Scientist: The target is amicyanin from Alphaproteobacteria: MLSSAITAPVTAADSSQITIQSFAFSPQDITVPIGTTVTWTNRDQEIHQVVSATKTFRSAALDTGDAFSYAFTAAGTFQYTCTLHPHMTGTVHVVAKP

The starting binder is this nanobody: QVQLVESGGGSVQAGGSLRLSCAASGKIDSDYIMGWFRQAPGKEREGVAALVIKIGWTYYADSVKGRFTVSLDNAKNTVYLQMNSLKPEDTALYYCAAKNGYRGRPRDPKTYAYWGQGTQVTVSA

Folding the sequences together gives this model.
């Protein structure tokens, strides 16, 4: 019994975007394949920071319009927050490429 | 609740240096933002430098980047503005200011609650 599976194409986009606005990360939770570069852009008037719980990544302060990018090269779950606003949280889930 | 007193202003020739001091009467805890502002006659008060103490982040106006440095001495409860390579355009009344919390831009004077009386800096050609 031979079954031909149509494999979904690997997501070609090696980038994903997170907006910082209204003291929130949007989307708050994302799932990306290994090799994805995630970019945070601050659209608040306030300064913010992106700091992972395990210190895998830590941005400088992000003024209005500033962006921070990080390339995820290992699978895992990466929780992060803004140091100045600790209730601002988000998660990047990094999964192996098919 | 926090009183701020600036000192260190004066007259200097272009290319010279001055260090301004801002002594605080109350403890400057880590949730403060400290700012330096300046106002020339007939102009609005503008942000020159700011220090977000909790994360060690500094802001500088484009006109002073590379020439001015803001710092904090916790033991002396004093914020400094080191001003190097001074230009006549830097002539102004300089104010130290403080705010508690992270709403608004660190360079926006309207969000600061505590202000010093100012110290004059005059830079001659």
């Amino acid at each position: 019994m031979l079954s031909s599976a149509i494999t979904a194409p690997v997501t070609a986009a090696d980038s994903s975007q997170i907006t910082i606005q209204s003291f929130a990360f949007s989307p708050q939770d994302i799932t990306v394949p290994i090799g994805t570069t995630v970019t945070w852009t601050n659209r608040d008037q306030e300064i913010h920071q992106v700091v992972s719980a395990t210190k895998t990544f830590r941005s400088a302060a992000l003024d209005t319009g500033d962006a921070f990018s990080y390339a995820f090269t290992a699978a895992g779950t990466f929780q992060y927050t803004c140091t100045l606003h600790p209730h601002m949280t988000g998660t990047v889930h990094v999964v192996a490429k098919p | 609740q926090v009183q701020l007193v600036e000192s260190g202003g004066g007259s200097v020739q272009a290319g010279g240096s001055l260090r301004l001091s801002c002594a605080a009467s109350g403890k400057i805890d880590s949730d403060y933002i400290m700012g330096w502002f300046r106002q020339a006659p007939g102009k609005e008060r503008e942000g020159v430098a700011a220090l977000v103490i909790k994360i060690g982040w500094t802001y500088y106006a484009d006109s002073v980047k590379g020439r001015f440095t803001v710092s904090l001495d916790n033991a002396k409860n004093t914020v400094y503005l080191q001003m190097n390579s001074l230009k006549p355009e830097d002539t102004a009344l300089y104010y130290c200011a403080a705010k508690n919390g992270y709403r608004g831009r660190p360079r926006d004077p309207k969000t600061y609650a505590y202000w010093g009386q100012g110290t004059q800096v005059t830079v001659s050609a």

With each chain numbered sequentially, not by an antibody scheme, where is the site?

Colleague: It lies on target loops, where hydrophobic Phe23, Ile47, Ala61 and Leu84 mix with polar Gln45, Thr83 and His85 and acidic Glu46 and Asp63. The binder approaches with CDR2 and CDR3. All structures and effects here are predictions, with no binding measurements behind them. Each mutant is compared with the working design, the best so far.

Scientist: What does leucine in place of the binder's Arg107, in CDR3, do?

Colleague: It is predicted to be very damaging. Arg107 forms a salt bridge with the target's Asp63, which leucine cannot do, and the mutant has no reliable pose. This acidic spot probably needs a polar partner.

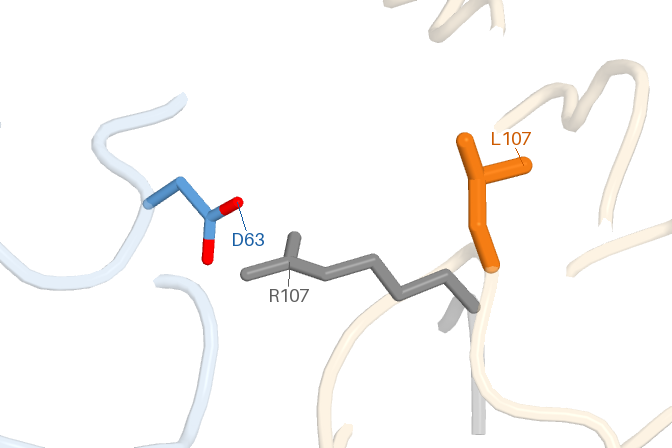
Leucine replacing Arg107 near Asp63, with the old side chain gray, the new one orange and target residues blue. Throughout, dashed lines are the polar contacts of just the one model drawn; some don't hold up in repeat predictions, and the text doesn't count them.

Scientist: What about leucine in place of Val52 in CDR2, with isoleucine in place of Tyr102 in CDR3?

Colleague: The pair is predicted to be severely harmful. Both original residues rest on the target's Leu84, and Tyr102 also meets His85. The mutant cannot be placed confidently, and neither replacement can be blamed individually.

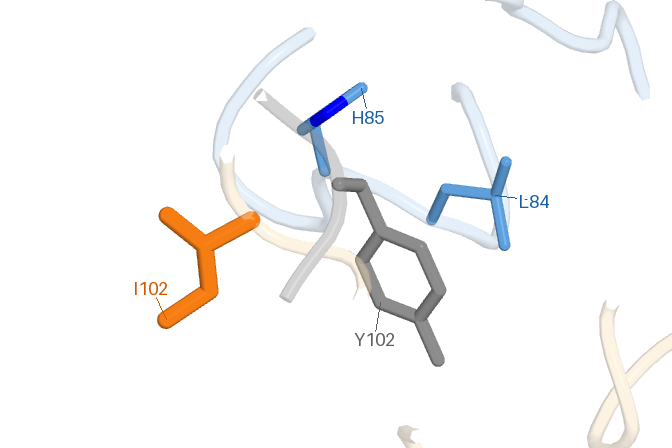
Isoleucine replacing Tyr102 near Leu84 and His85, overlaid on the earlier pose.

Scientist: And aspartate in place of Gly104, in CDR3?

Colleague: That is predicted to be harmful. The glycine backbone hydrogen-bonds to the target's Glu46, whereas the mutant's position is uncertain. A side chain may crowd this close approach, and an acidic one could also repel Glu46.

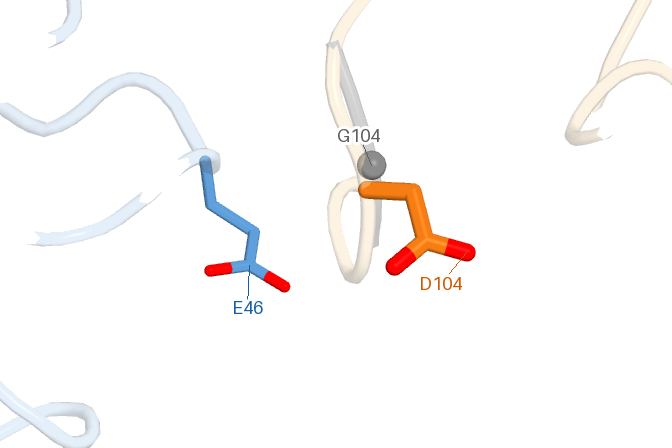
Aspartate replacing Gly104 near Glu46.

Scientist: How does isoleucine in place of Trp57, in CDR2, fare?

Colleague: It is predicted to be damaging. Tryptophan lies against the target's Ile47 and Ala61, and with isoleucine no dependable pose emerges. Hydrophobicity alone seems insufficient without a broad, flat ring.

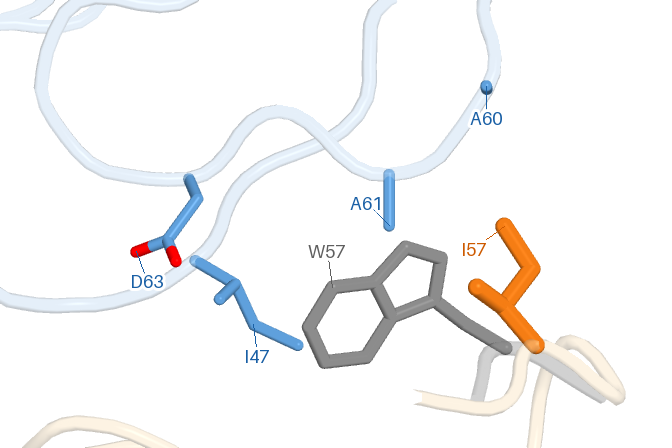
Isoleucine replacing Trp57 near Ile47, Ala61 and Asp63.

Scientist: And arginine in place of Trp57?

Colleague: This too is predicted to be harmful, with an uncertain pose. Although the target's Asp63 is nearby, a flexible, charged chain is probably a poor cover for Ile47 and Ala61.

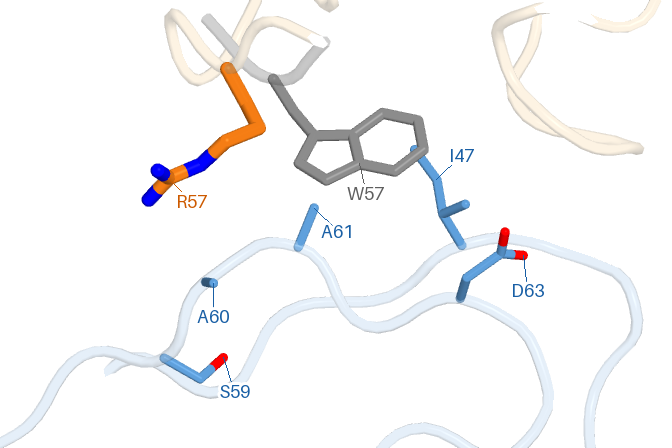
Arginine replacing Trp57 near Ile47, Ala61 and Asp63.

Scientist: Suppose we put threonine in place of Lys54 in CDR2 and tryptophan in place of Tyr102?

Colleague: Together they are predicted to be highly damaging, and the complex is no longer modelled with confidence. Both original side chains touch the target's Leu84, so shortening one while enlarging the other may spoil the fit around it.

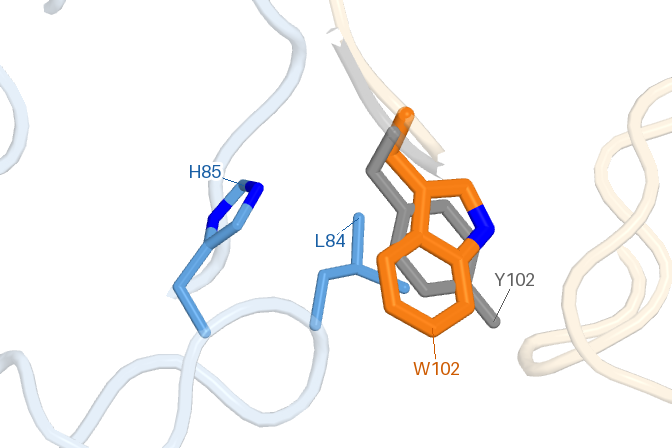
Tryptophan replacing Tyr102 near Leu84 and His85.

Scientist: What about arginine in place of Tyr102, alone?

Colleague: Arginine is predicted to be harmful there. It removes the ring that lies against the target's Leu84 and His85, and no convincing pose remains. That surface likely prefers a flat face to a charge.

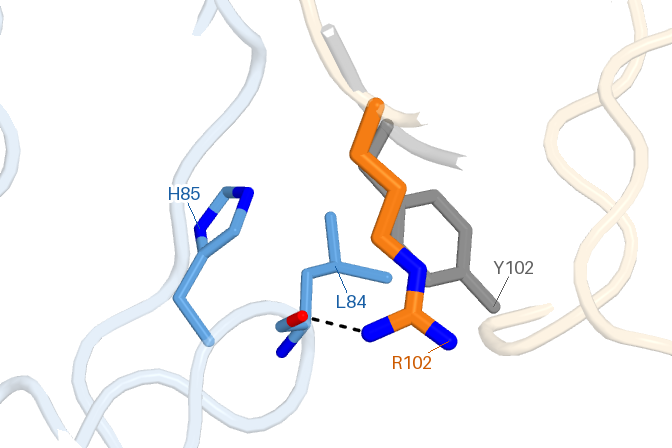
Arginine replacing Tyr102 near Leu84 and His85.

Scientist: And tyrosine in place of Arg105, in CDR3?

Colleague: The replacement is predicted to be strongly damaging. Arg105 leans on the target's Gln45, while the mutant has no trustworthy placement. A long, rigid side chain may fit this polar corner badly.

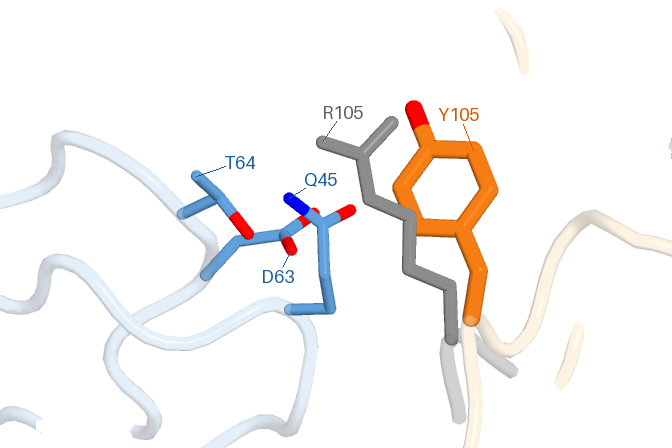
Tyrosine replacing Arg105 near Gln45, Asp63 and Thr64, overlaid on the earlier pose.

Scientist: What happens with tryptophan in place of Val52 plus isoleucine in place of Tyr102?

Colleague: The combination is predicted to be very harmful, again without a reliable pose. Extra bulk could crowd the target's Leu84, but both mutants at position 52 also lose the ring at 102, so the cause stays open.

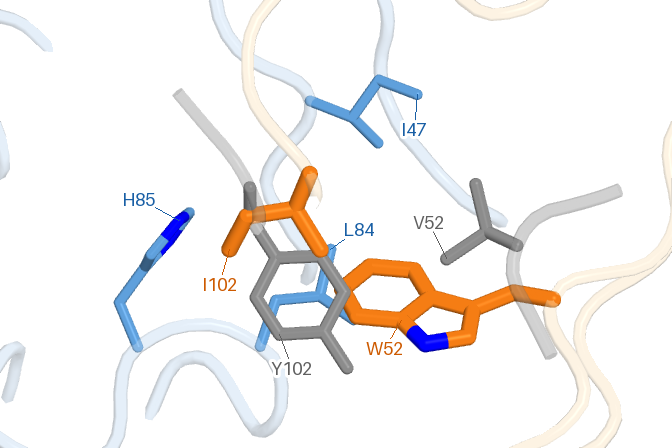
Tryptophan replacing Val52 and isoleucine replacing Tyr102 near Ile47, Leu84 and His85.

Scientist: How about arginine in place of Gly104?

Colleague: It is predicted to be severely damaging. Glycine's backbone bond to the target's Glu46 gives way to an uncertain pose, even though arginine complements that residue's charge. Space or backbone shape probably matters more here.

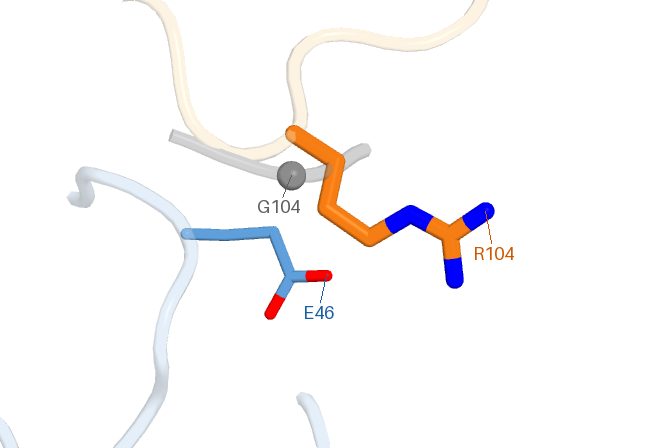
Arginine replacing Gly104 near Glu46, overlaid on the earlier pose.

Scientist: And tyrosine in place of Trp57, with glutamate in place of Arg103 in CDR3?

Colleague: This pair is predicted to be advantageous, and the mutant becomes the working design. Tyr57 keeps a ring on the target's Ile47 and Ala61 and adds a hydrogen bond to Asp63. Where Arg103 rested on Phe23, Glu103 only grazes Phe23 and Glu46. The new bond is a plausible reason, but neither replacement is tested alone.

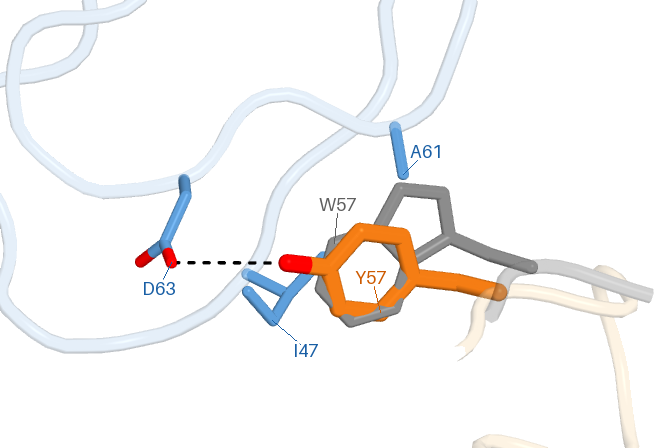
Tyrosine replacing Trp57 near Ile47, Ala61 and Asp63.

Scientist: On that background, what does tryptophan in place of Tyr102 do by itself?

Colleague: It is predicted to be harmful. Tryptophan still reaches the target's Leu84 but loses tyrosine's contact with His85, suggesting that the larger ring cannot settle against both.

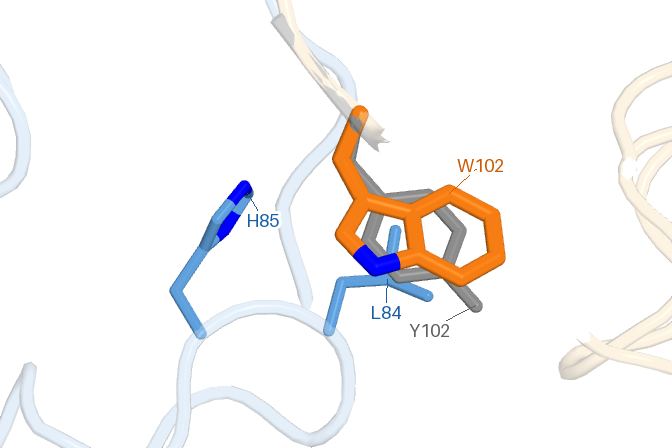
Tryptophan replacing Tyr102 near Leu84 and His85.

Scientist: And isoleucine in place of Gly104?

Colleague: That mutant is predicted to be damaging. The backbone bond moves from the target's Glu46 to the backbone of Ile47, and the new side chain meets Ile47 and Leu84. The binder's Tyr102 leaves Leu84, gaining contact with Phe23 and a backbone bond to His85, while its Glu103 comes near the like-charged Glu46. This rearrangement apparently costs more than the new contacts return.

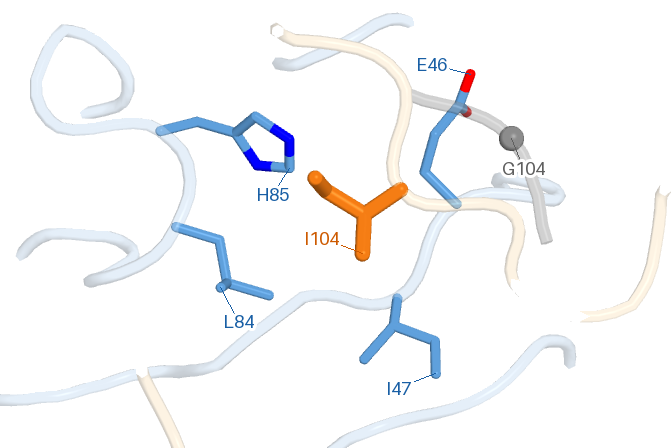
Isoleucine replacing Gly104 near Glu46, Ile47, Leu84 and His85, with the old binder laid onto the new pose.

Scientist: What about phenylalanine in place of Tyr102?

Colleague: Phenylalanine is predicted to be helpful, and it joins Tyr57 and Glu103 in the working design. It keeps contact with the target's Leu84 and His85 and adds a backbone hydrogen bond to His85. Dropping the hydroxyl may let a ring of the same size sit more snugly.

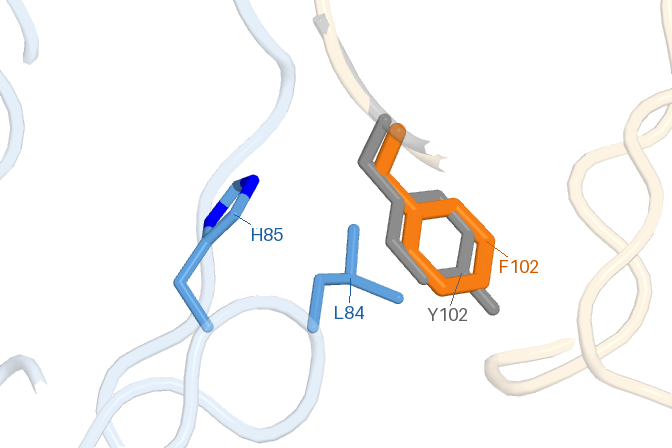
Phenylalanine replacing Tyr102 near Leu84 and His85.

Scientist: And methionine in place of Ile55, in CDR2?

Colleague: It is predicted to be very harmful. Isoleucine touches the target's Ala61, Thr83 and Leu84, while methionine trades Thr83 for Gln49. A compact, branched side chain may fill this space better, though that small exchange hardly explains so large an effect.

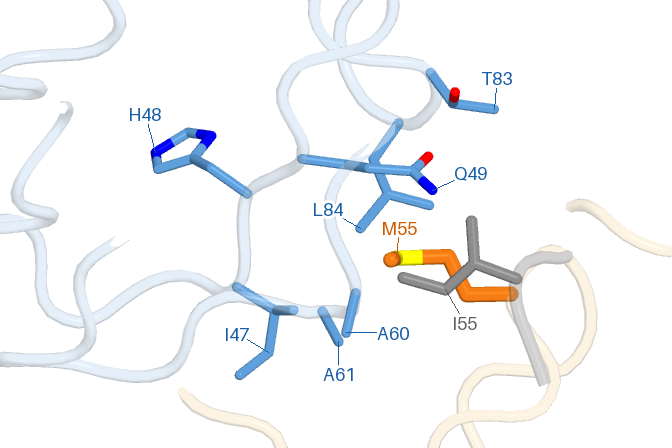
Methionine replacing Ile55 near Gln49, Ala61, Thr83 and Leu84.

Scientist: How does methionine in place of Tyr57 fare?

Colleague: The change is predicted to be highly damaging. The ring covering the target's Ile47 and Ala61 is gone, and the pose becomes unreliable. As with isoleucine and arginine, this points to a need for an aromatic residue.

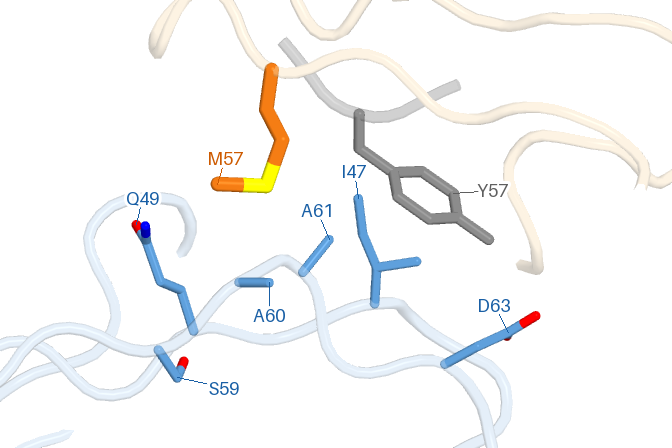
Methionine replacing Tyr57 near Ile47, Ala61 and Asp63.

Scientist: And methionine in place of Pro106, in CDR3?

Colleague: This one is predicted to be strongly harmful. Like proline, methionine touches the target's Ile47, but CDR2 contacts shift: Val52 loses Leu84, Lys54 loses Thr83, and Ile55 picks up Gln49. Proline's rigidity may hold the loop so that its neighbours fit.

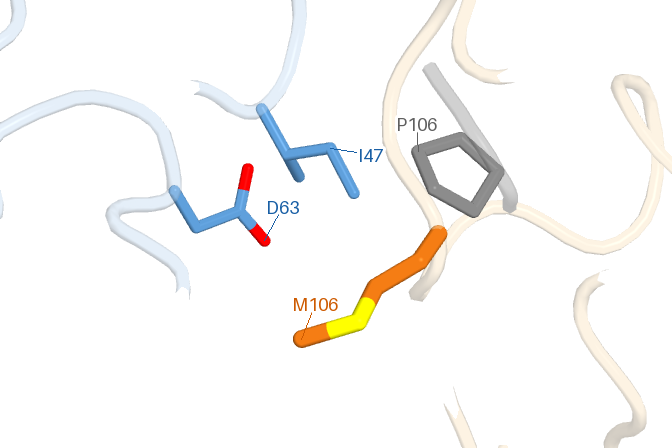
Methionine replacing Pro106 near Ile47 and Asp63.

Scientist: What about serine in place of Gly104?

Colleague: Even serine is predicted to be very damaging. It loses the backbone bond and only brushes the target's Glu46. Acidic, basic, hydrophobic and small polar replacements all do worse, suggesting that this spot needs glycine's small size or backbone freedom.

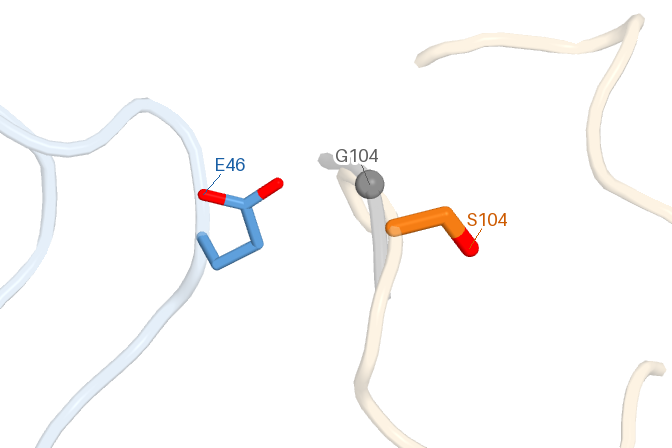
Serine replacing Gly104 near Glu46.

Scientist: And histidine in place of Arg105?

Colleague: Histidine is predicted to be advantageous and is carried forward. It keeps contact with the target's Gln45 and adds a hydrogen bond to Asp63, perhaps because its polar ring is more compact than tyrosine's. The binder's Tyr57 now also rests against Asp63, while Arg107 loses its salt bridge. So that bridge appears dispensable once other partners engage Asp63.

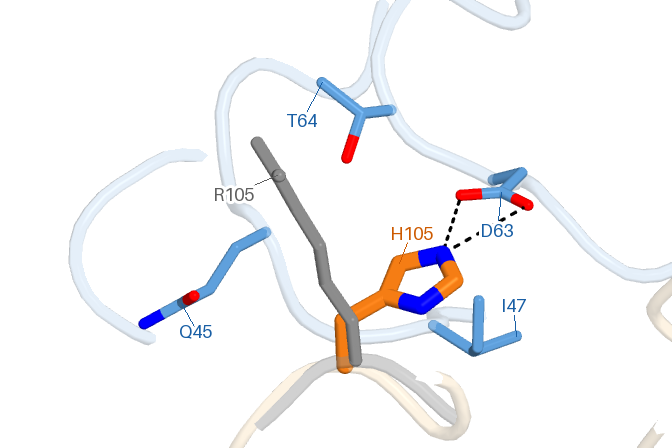
Histidine replacing Arg105 near Gln45, Ile47, Asp63 and Thr64.

Scientist: Which design comes out best overall?

Colleague: The one with Tyr57, Phe102, Glu103 and His105, which is predicted to be far better than the start and has a confidently modelled interface: QVQLVESGGGSVQAGGSLRLSCAASGKIDSDYIMGWFRQAPGKEREGVAALVIKIGYTYYADSVKGRFTVSLDNAKNTVYLQMNSLKPEDTALYYCAAKNGFEGHPRDPKTYAYWGQGTQVTVSA

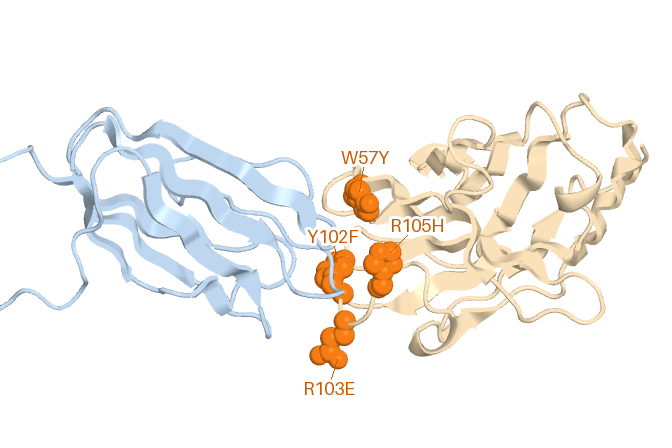
The whole final complex, with the target pale blue, the binder pale orange and side chains that differ from the start as orange spheres.

Scientist: So what does this target want from a binder?

Colleague: The predictions favor close packing around the target's Leu84, supplied by the binder's Val52, Lys54, branched Ile55 and Phe102, whose ring also meets His85. Val52 and Lys54 change only in paired mutants, so their own requirements are uncertain, as is the contribution of Glu103 beside Phe23.

The target's Ile47 is best covered by rigid Pro106 and an aromatic residue at binder position 57, which also covers Ala61. Glu46 suits a backbone bond from Gly104, and Asp63 suits polar partners, here Tyr57 and His105.

The predictions argue against any side chain at binder position 104, a non-aromatic residue at 57, tryptophan or arginine at 102, tyrosine at 105, and methionine at 55 or 106. They also disfavor leucine at 107, at least while Arg107 is Asp63's main partner.